The target was a non-heme iron oxygenase ferredoxin subunit from Phyllobacteriaceae, and the binder an antibody Fv.

Target: MTITRVGDLMNRERNHFGNAMTTKWIVLCNENELGDGEMRAFEIRGALVALYRVDSKFFATSNVCSHAFGLLTDGWLDGQLVECPLHGAQFDIVDGSVRCGPATQALATYATRIAGGKVEVDLPA
Starting design: VH: EVQLVESGGGLVQPGGSLRLSCAASGFTSRFYQDHWVRQAPGKGLEWVASILSIDGVKSYADSVKGRFTISADTSKNTAYLQMNSLRAEDTAVYYCARMLLELTDSGLTGPGLDYWGQGTLVTVSS VL: DIQMTQSPSSLSASVGDRVTITCRASQSISNDLAWYQQKPGKAPKLLIYSASSLQSGVPSRFSGSRSGTDFTLTISSLQPEDFATYYCQQDYSGYTFGQGTKVEIK

In silico complex, binder last:
Amino acid sequence: MTITRVGDLMNRERNHFGNAMTTKWIVLCNENELGDGEMRAFEIRGALVALYRVDSKFFATSNVCSHAFGLLTDGWLDGQLVECPLHGAQFDIVDGSVRCGPATQALATYATRIAGGKVEVDLPA
Amino acid sequence: EVQLVESGGGLVQPGGSLRLSCAASGFTSRFYQDHWVRQAPGKGLEWVASILSIDGVKSYADSVKGRFTISADTSKNTAYLQMNSLRAEDTAVYYCARMLLELTDSGLTGPGLDYWGQGTLVTVSS
Amino acid sequence: DIQMTQSPSSLSASVGDRVTITCRASQSISNDLAWYQQKPGKAPKLLIYSASSLQSGVPSRFSGSRSGTDFTLTISSLQPEDFATYYCQQDYSGYTFGQGTKVEIK
Repeated sequence: MTITRVGDLMNRERNHFGNAMTTKWIVLCNENELGDGEMRAFEIRGALVALYRVDSKFFATSNVCSHAFGLLTDGWLDGQLVECPLHGAQFDIVDGSVRCGPATQALATYATRIAGGKVEVDLPA
Repeated sequence: EVQLVESGGGLVQPGGSLRLSCAASGFTSRFYQDHWVRQAPGKGLEWVASILSIDGVKSYADSVKGRFTISADTSKNTAYLQMNSLRAEDTAVYYCARMLLELTDSGLTGPGLDYWGQGTLVTVSS
Repeated sequence: DIQMTQSPSSLSASVGDRVTITCRASQSISNDLAWYQQKPGKAPKLLIYSASSLQSGVPSRFSGSRSGTDFTLTISSLQPEDFATYYCQQDYSGYTFGQGTKVEIK
């Protein structure tokens, strides 16, 4: 299991015009670091985040299964469904909804974007 | 050194509302789950709600769904329970409790509710 | 909701006795069961987690076991400070408590 820790160094970007950027968007990786059908774990200031790529689109959720706290990136991804490795709960990566028990609570989801060739996530403060 | 302190209890009429607070101090762990557990006078423990620190995912007992809302302000190290549409059967001492979690190869694990406050009394009476 | 049926509701025992308390889950919950002790006017205290793991600082006379959906808390030699009410709690799905078992002095 590998969790990428996101530090301040990756998130010290300023635009080319010298404007200070006041943003809650956090850089996770370059867009070419994750292929279709792949997922990757990140830790961002105490949050455990899963990043998925499906059909050239990026999605992000909490990496913690809502049933028993397993890490979703240790399971597997089939289309837009992620399966927790502990008890097989399945979730839709787009909206976090439970598709198959035993989980009963949806995952937290986070907006993603590509900016300057980098994948960014919008985490709440 | 670590402490959980509940506040906000009191007397309220049926149909009324109260907001409970659970102030945490001395904790250094970044992974934890906060819970509300209640105990009616002379009765047993009843789990009410929980919230996970890292993603804010919430869970509720069936008896309170739609009426109670758990929340947290991590900057103040405080969890809340908003109680609406109160009923006589909601009369209880309300405890907050915290399960500390550790990141392991199997995910987040914890022993159970290993830290508790001393409770705050909510009385719902006409 | 998963129901936890705890038995007996109360028992009387003497110092030195072996005490056994049981909880039955309404469905399989794996080993996701904890035991708590509560004394009057106090918050509960965690004794056992994951069915059989002893919490730090809890005396070794306390033990937990599982057989299928039946879980047992055992106090091997009851001490004066063990007169209390005991609760099981499942943490497999939600966090349902049993109804409690009051252990009283005989």

No binding was measured: the structures, and every effect on binding described here, came from a structure prediction model and its scoring of the interface. H: and L: mark the binder's heavy and light chains, each numbered sequentially as shown, and residues without a prefix belong to the target.

The first mutant, H:F31Y/H:M99A/H:G107R, changed three heavy-chain positions of the starting design. H:F31 lay against the target's L48, H:M99 only grazed F69, and H:G107 brushed F69, G70 and L71. The combination is predicted to be helpful, and it became the working design. H:Y31 stayed on L48 and gained a hydrogen bond to E43, while H:R107 bonded to the backbone of A68 and rested on A68 and L86. H:A99 touched nothing steadily. H:S106 also formed a backbone-to-backbone hydrogen bond with L71. The new polar contacts probably contributed, but the three mutations cannot be separated.

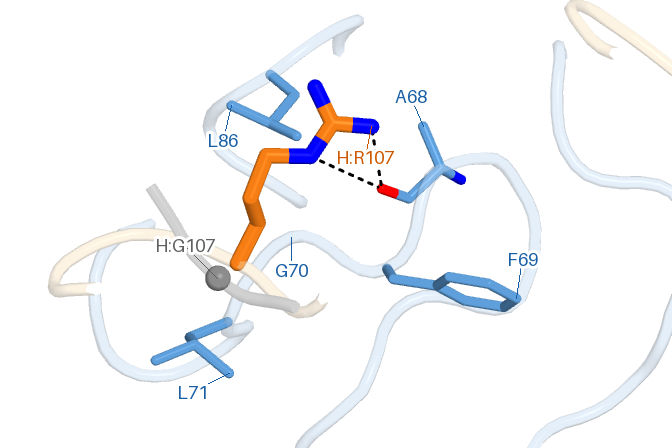
Close-up of H:G107R, with the old residue in gray, the new one in orange, and the target's A68, F69, G70, L71 and L86 in blue. Each close-up shows one of several predicted models, with close polar atoms joined by dashes; a bond that most other predictions lack is treated as absent in the text.

The next mutant was H:L103T alone. H:L103 sat against two greasy target residues, L48 and L71. The mutation is predicted to be harmful, so the working design stood. H:T103 kept L71 but lost L48. Nearby, H:R107 lost its hydrogen bond to A68 and H:L108 its contact with F69, even as H:S106 gained a hydrogen bond to D74 and H:K58 a backbone one to Q105. Threonine is smaller and more polar than leucine, which likely suited this greasy patch less well.

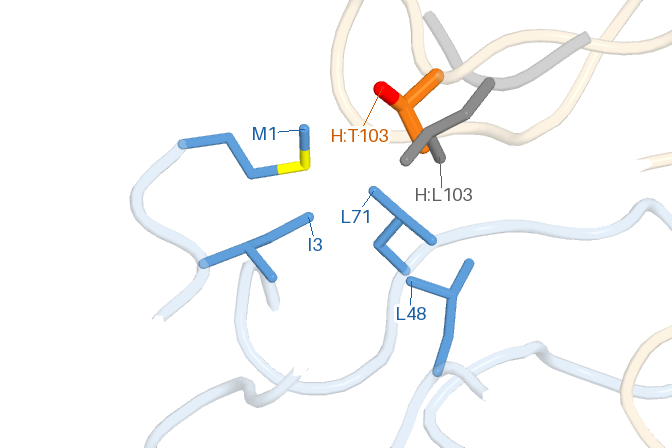
Close-up of H:L103T, with the target's M1, I3, L48 and L71.

H:Y31L/H:S59P/L:Y92L came next. H:Y31 held E43 by a hydrogen bond and covered L48, H:S59 skimmed Q105, and L:Y92 rested on H67 while its backbone hydrogen-bonded to the same residue. Together the mutations are predicted to be very harmful, and they were dropped. H:L31 had no steady contact, H:P59 settled on Q105, and L:L92 still covered H67 but without the backbone bond. Leucine's side chain cannot hydrogen-bond, so the loss of E43 at position 31 may be part of the explanation. The mutant does not show which change did the most harm.

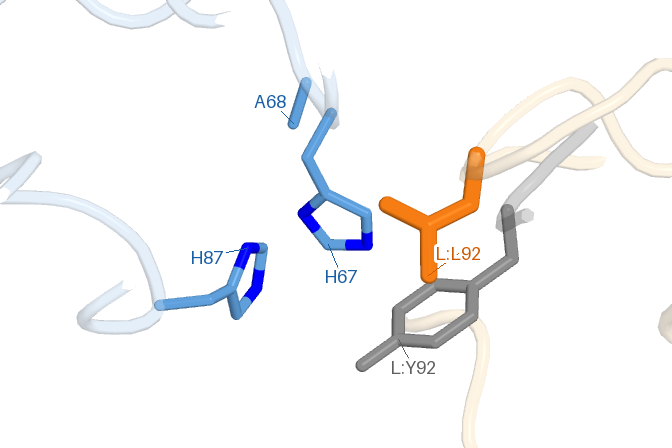
Close-up of L:Y92L, with the target's H67, A68 and H87.

In H:R30I, a charged residue gave way to a greasy one. H:R30 formed a salt bridge with E43 and rested on G46; in the starting design it had also stood close to the like-charged R5. The mutation is predicted to be helpful, and it was carried forward. H:I30 kept G46 but gave up the salt bridge, while H:Y31 now hydrogen-bonded to the backbone of G46. Removing a positive charge from the neighborhood of R5 may have outweighed the lost salt bridge.

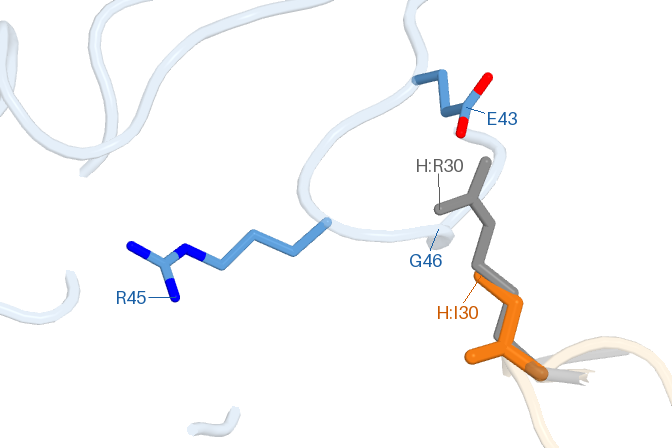
Close-up of H:R30I, with the target's E43, R45 and G46.

H:I54V trimmed a side chain that lay against L48. This one is predicted to be harmless, with no real change either way, and the working design was kept. H:V54 touched both A47 and L48, although H:Y31 lost its hydrogen bond to G46. Valine and isoleucine are both greasy and differ little in size, which probably explains the small effect.

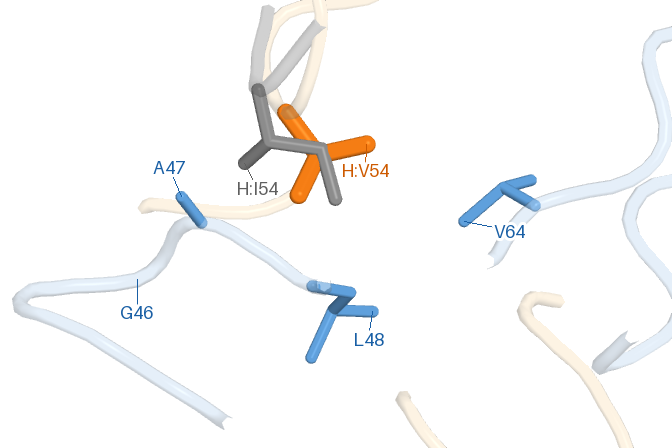
Close-up of H:I54V, with the target's G46, A47, L48 and V64.

Position 54 changed again in H:I54F/H:L101N. H:I54 covered L48, and H:L101 covered F69. The pair is predicted to be very harmful, and neither mutation was kept. H:F54 reached L48, V64 and F69 and added a backbone-to-backbone hydrogen bond with L48, but H:N101 held nothing steadily. H:I30 and H:Y31 lost their contacts with G46, and H:L52 lost V64. Polar asparagine was probably a poor match for F69, though the harm cannot be assigned to either mutation alone.

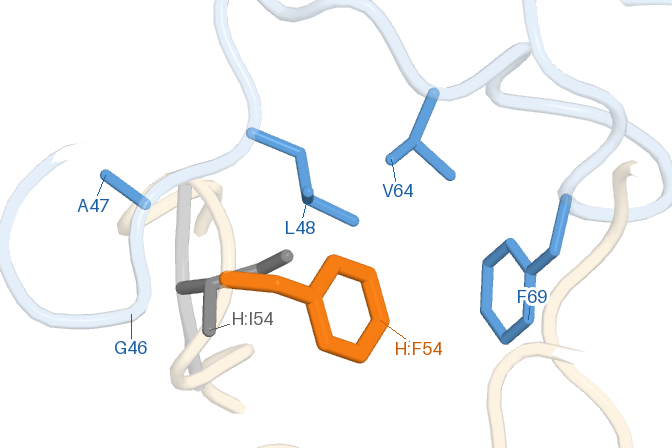
Close-up of H:I54F, with the target's G46, A47, L48, V64 and F69.

The mutant H:I30H/H:D55K altered the residue resting on G46 and the aspartate that hydrogen-bonded to S62 and lay against it. It is predicted to be very harmful, and the working design did not change. H:H30 still rested on G46, but H:K55 made only marginal contact with S62, Y110, P124 and A125. Farther off, H:L101 and H:L108 both came away from F69. Lysine reverses the charge of aspartate and did not restore the bond to S62, a likely part of the problem, although the histidine may share the blame.

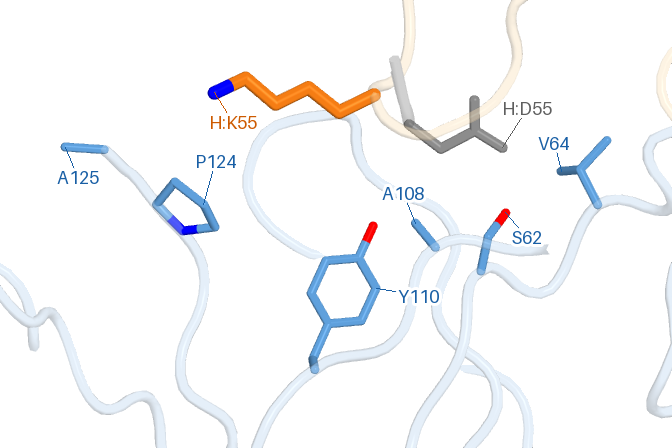
Close-up of H:D55K, with the target's S62, V64, A108, Y110, P124 and A125.

H:L103Y/H:T104H/L:Y92H touched both chains. H:L103 lay on L48 and L71, H:T104 grazed L71, and L:Y92 covered H67 and H87 while its backbone bonded to H67. The set is predicted to be very harmful and went no further. H:Y103 met I3 and L71 but not L48, H:H104 had no steady contact, and L:H92 kept only the backbone bond. Histidine's ring is smaller than tyrosine's, which may be why it covered less; the separate effects remain unknown.

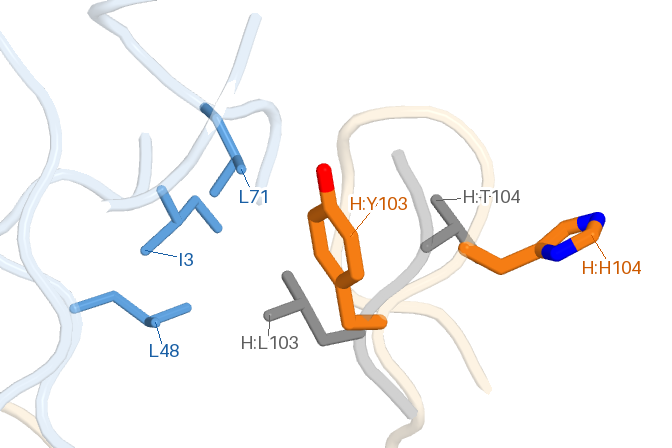
Close-up of H:L103Y and H:T104H, with the target's I3, L48 and L71.

Three neighboring positions changed in H:I30Y/H:Y31L/H:Q33A. H:I30 rested on G46, H:Y31 covered L48 and hydrogen-bonded to the backbone of G46, and H:Q33 lay against F69. The mutant is predicted to be very harmful, and the working design held. The model did not place the three new residues reliably, so their contacts offer no explanation, and the damage cannot be divided among them.

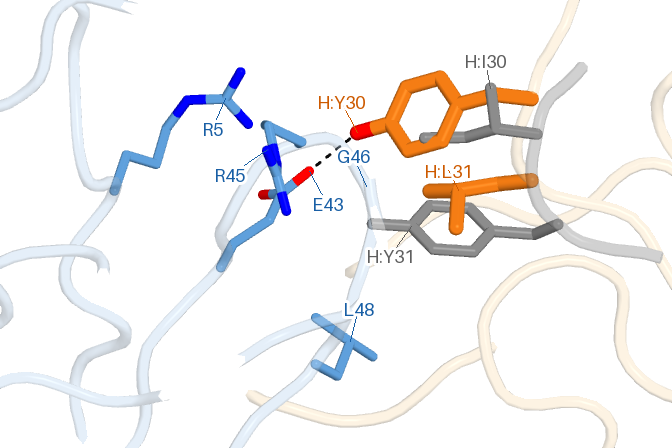
Close-up of H:I30Y and H:Y31L, with the target's R5, E43, R45, G46 and L48.

H:I30T/H:Y31N/L:S93T again replaced the residues at G46 and L48, together with a light-chain serine that skimmed H67 and P102. The combination is predicted to be harmful, and was left behind. L:T93 gained a hydrogen bond to H67 and rested on it, but H:T30 and H:N31 had no steady contact, and H:L52 lost V64. Small polar side chains probably could not replace the greasy and aromatic surface that had covered L48 and G46.

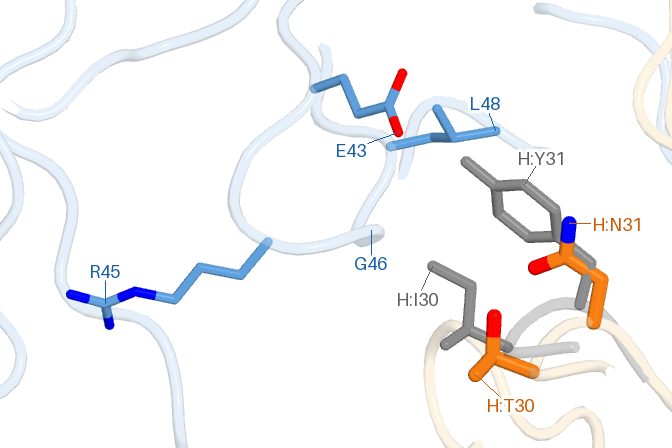
Close-up of H:Y31N and H:I30T, with the target's E43, R45, G46 and L48.

H:I54M returned to the isoleucine on L48. Methionine here is predicted to be harmful, so isoleucine stayed. H:M54 only skimmed G46, A47 and L48, and H:Y31 lost its hydrogen bond to G46. That same bond was lost in the harmless H:I54V, so it cannot account for the result by itself, and the contacts leave the cause uncertain.

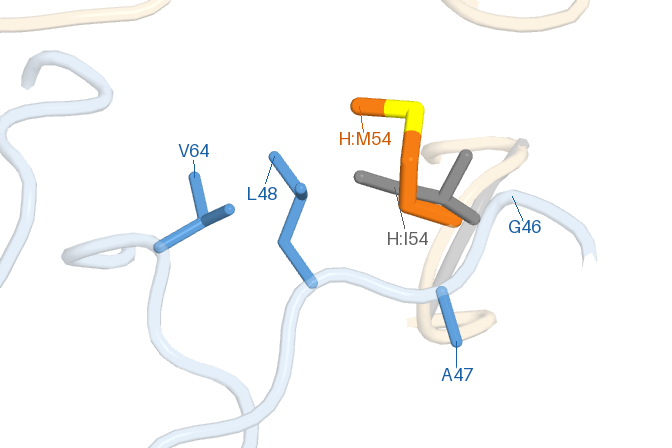
Close-up of H:I54M, with the target's G46, A47, L48 and V64.

H:S59Y put a large aromatic residue where a serine had skimmed Q105. The mutation is predicted to be harmless, and the working design was left as it was. H:Y59 hydrogen-bonded to the backbone of S66 and rested on S66 and Q105. These added contacts brought no clear predicted gain, perhaps because they lay at the edge of the interface.

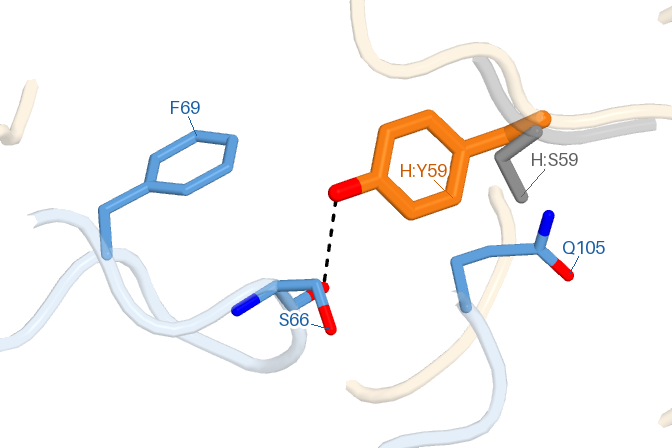
Close-up of H:S59Y, with the target's S66, F69 and Q105.

H:D55Y/H:L108N/L:S93L replaced three residues of very different weight. H:D55 held S62, H:L108 covered L48, V64 and F69 and shared a backbone-to-backbone hydrogen bond with F69, and L:S93 barely met H67 and P102. Together they are predicted to be very harmful, and all were discarded. None of the new residues was placed reliably, so no contacts can be read. Polar asparagine would be expected to suit the greasy surroundings of position 108 poorly, but its share of the harm is unknown.

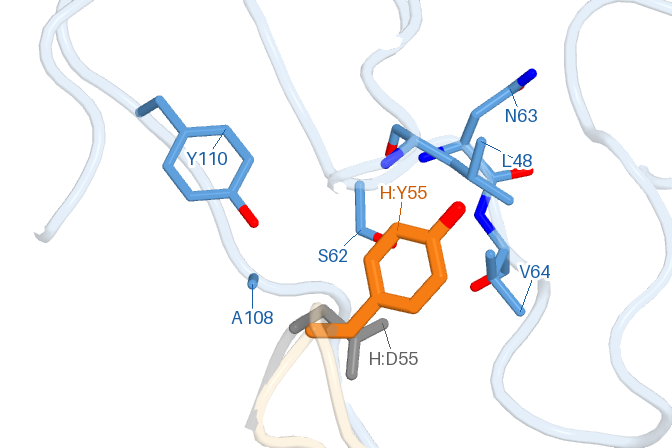
Close-up of H:D55Y, with the mutant laid onto the earlier design's pose and the target's L48, S62, N63, V64, A108 and Y110 shown.

In H:K58L/L:Y92K, the old lysine grazed Q105, and the old tyrosine covered H67 and H87 with a backbone bond to H67. The pair is predicted to be harmful, and the working design stayed in place. H:L58 gained a backbone hydrogen bond to Q105, but L:K92 only skimmed the two histidines and lost its bond. H:L52, H:D55 and H:L108 also lost contacts, with V64, S62 and F69 respectively. Lysine has no aromatic ring to lay against the histidines, a plausible weakness that this pair does not isolate.

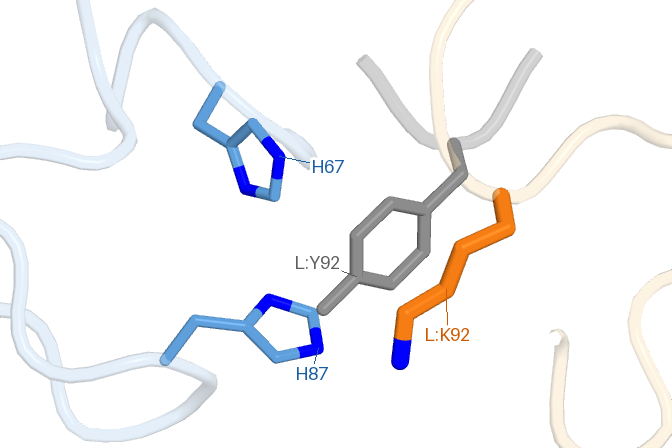
Close-up of L:Y92K, with the target's H67 and H87.

H:R107G/H:G110P reversed an earlier change and added a proline. H:R107 hydrogen-bonded to the backbone of A68 and rested on L86; H:G110 touched nothing steadily. The double mutant is predicted to be very harmful, and arginine stayed. H:G107 merely brushed F69, G70 and L71, while H:P110 lay on F69. H:Q33 and H:L101 lost F69, and H:L103 lost L71. Glycine has no side chain to replace arginine's contacts, which likely mattered, but the proline may have done harm too.

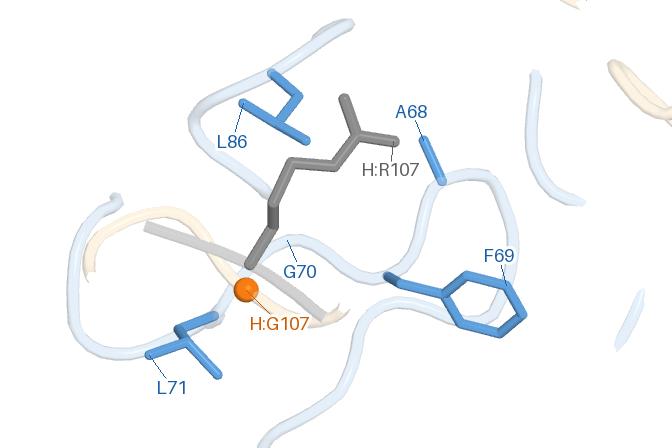
Close-up of H:R107G, with the target's A68, F69, G70, L71 and L86.

H:I54S/L:Y92W paired a smaller, polar residue at the L48 contact with a larger aromatic one over H67 and H87, where the old tyrosine also made its backbone bond to H67. The pair is predicted to be helpful, and it became the working design. H:S54 only grazed its surroundings, and H:I30 and H:Y31 lost their contacts with G46. L:W92 kept the backbone bond and both histidines. Tryptophan's larger aromatic surface may have helped, but the contacts do not explain the gain, and the two mutations were never tested apart.

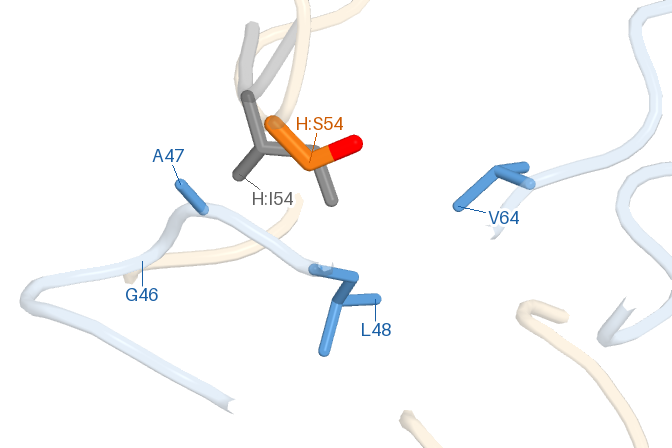
Close-up of H:I54S, with the target's G46, A47, L48 and V64.

H:S54M/H:S106N/H:L108F started from that newer design. H:S54 made only marginal contacts, H:S106 shared a backbone-to-backbone hydrogen bond with L71, and H:L108 covered L48, V64 and F69 and paired with the backbone of F69. The mutant is predicted to be very harmful, and the working design remained. H:M54 lay on L48, H:N106 kept its bond and added one to D74, and H:F108 kept every contact of the leucine. Yet H:Y31 and H:L103 lost L48, and H:L52 lost V64. The bulkier side chains may have disturbed their neighbors, though no single mutation can be blamed.

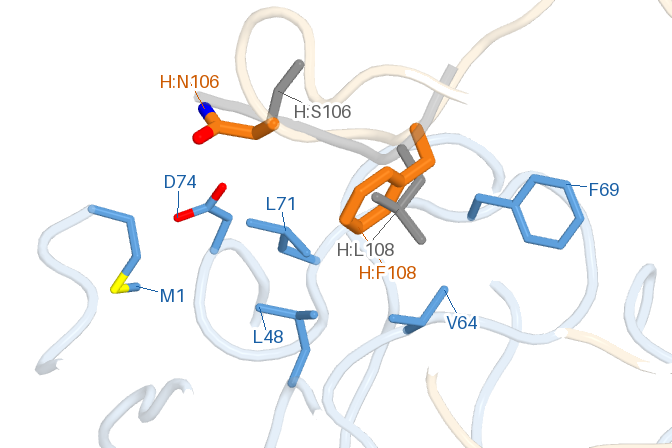
Close-up of H:L108F and H:S106N, with the target's M1, L48, V64, F69, L71 and D74.

The best design overall was therefore the one carrying H:R30I, H:F31Y, H:I54S, H:M99A, H:G107R and L:Y92W, predicted to bind far better than the starting design.

Final design: VH: EVQLVESGGGLVQPGGSLRLSCAASGFTSIYYQDHWVRQAPGKGLEWVASILSSDGVKSYADSVKGRFTISADTSKNTAYLQMNSLRAEDTAVYYCARALLELTDSRLTGPGLDYWGQGTLVTVSS VL: DIQMTQSPSSLSASVGDRVTITCRASQSISNDLAWYQQKPGKAPKLLIYSASSLQSGVPSRFSGSRSGTDFTLTISSLQPEDFATYYCQQDWSGYTFGQGTKVEIK

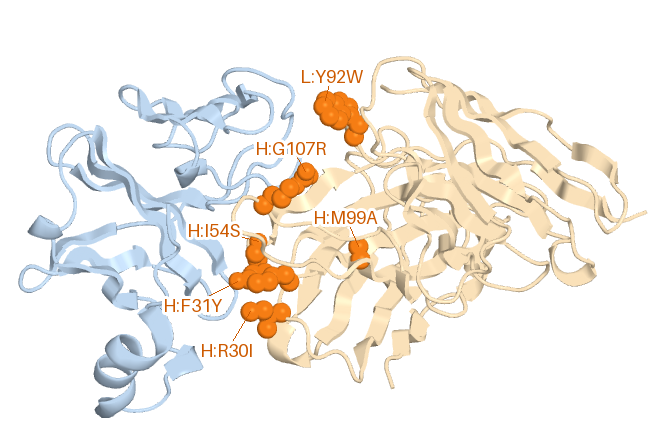
The whole final complex, with the target in pale blue, the binder in pale orange, and the side chains that differ from the start as orange spheres.

For this target, the predictions favored a greasy heavy-chain core ringed by a few well-placed polar contacts. H:L52, H:L101, H:L103 and H:L108 covered the patch formed by I3, L48, V64, F69 and L71. Leucine is the safest choice at 103, where threonine alone was harmful. At 101 and 108 every replacement tried came in a losing combination, so the case for leucine there is suggestive, and H:L52 was never changed.

Around that core, position 31 favored tyrosine, which covered L48 and could hydrogen-bond to E43 or G46; leucine and asparagine appeared only in losing mutants. H:D55 was best left as the partner of S62, with lysine and tyrosine both doubtful. Position 107 favored arginine, which reached A68 and L86. In the light chain, position 92 favored a broad aromatic residue against H67 and H87, with tryptophan in the best design and leucine, histidine and lysine only in losing ones. All these preferences rest on combined mutations.

Position 30 favored isoleucine over arginine in a direct comparison. Position 54 was harder to read: valine was harmless, methionine harmful, and serine part of a helpful pair, so filling that space with more bulk is not a dependable route. Position 59 tolerated tyrosine without gaining from it. The main things to avoid are polar replacements in the leucine core, loss of the aromatic residues at H:31 and L:92, and the assumption that more contacts mean stronger predicted binding.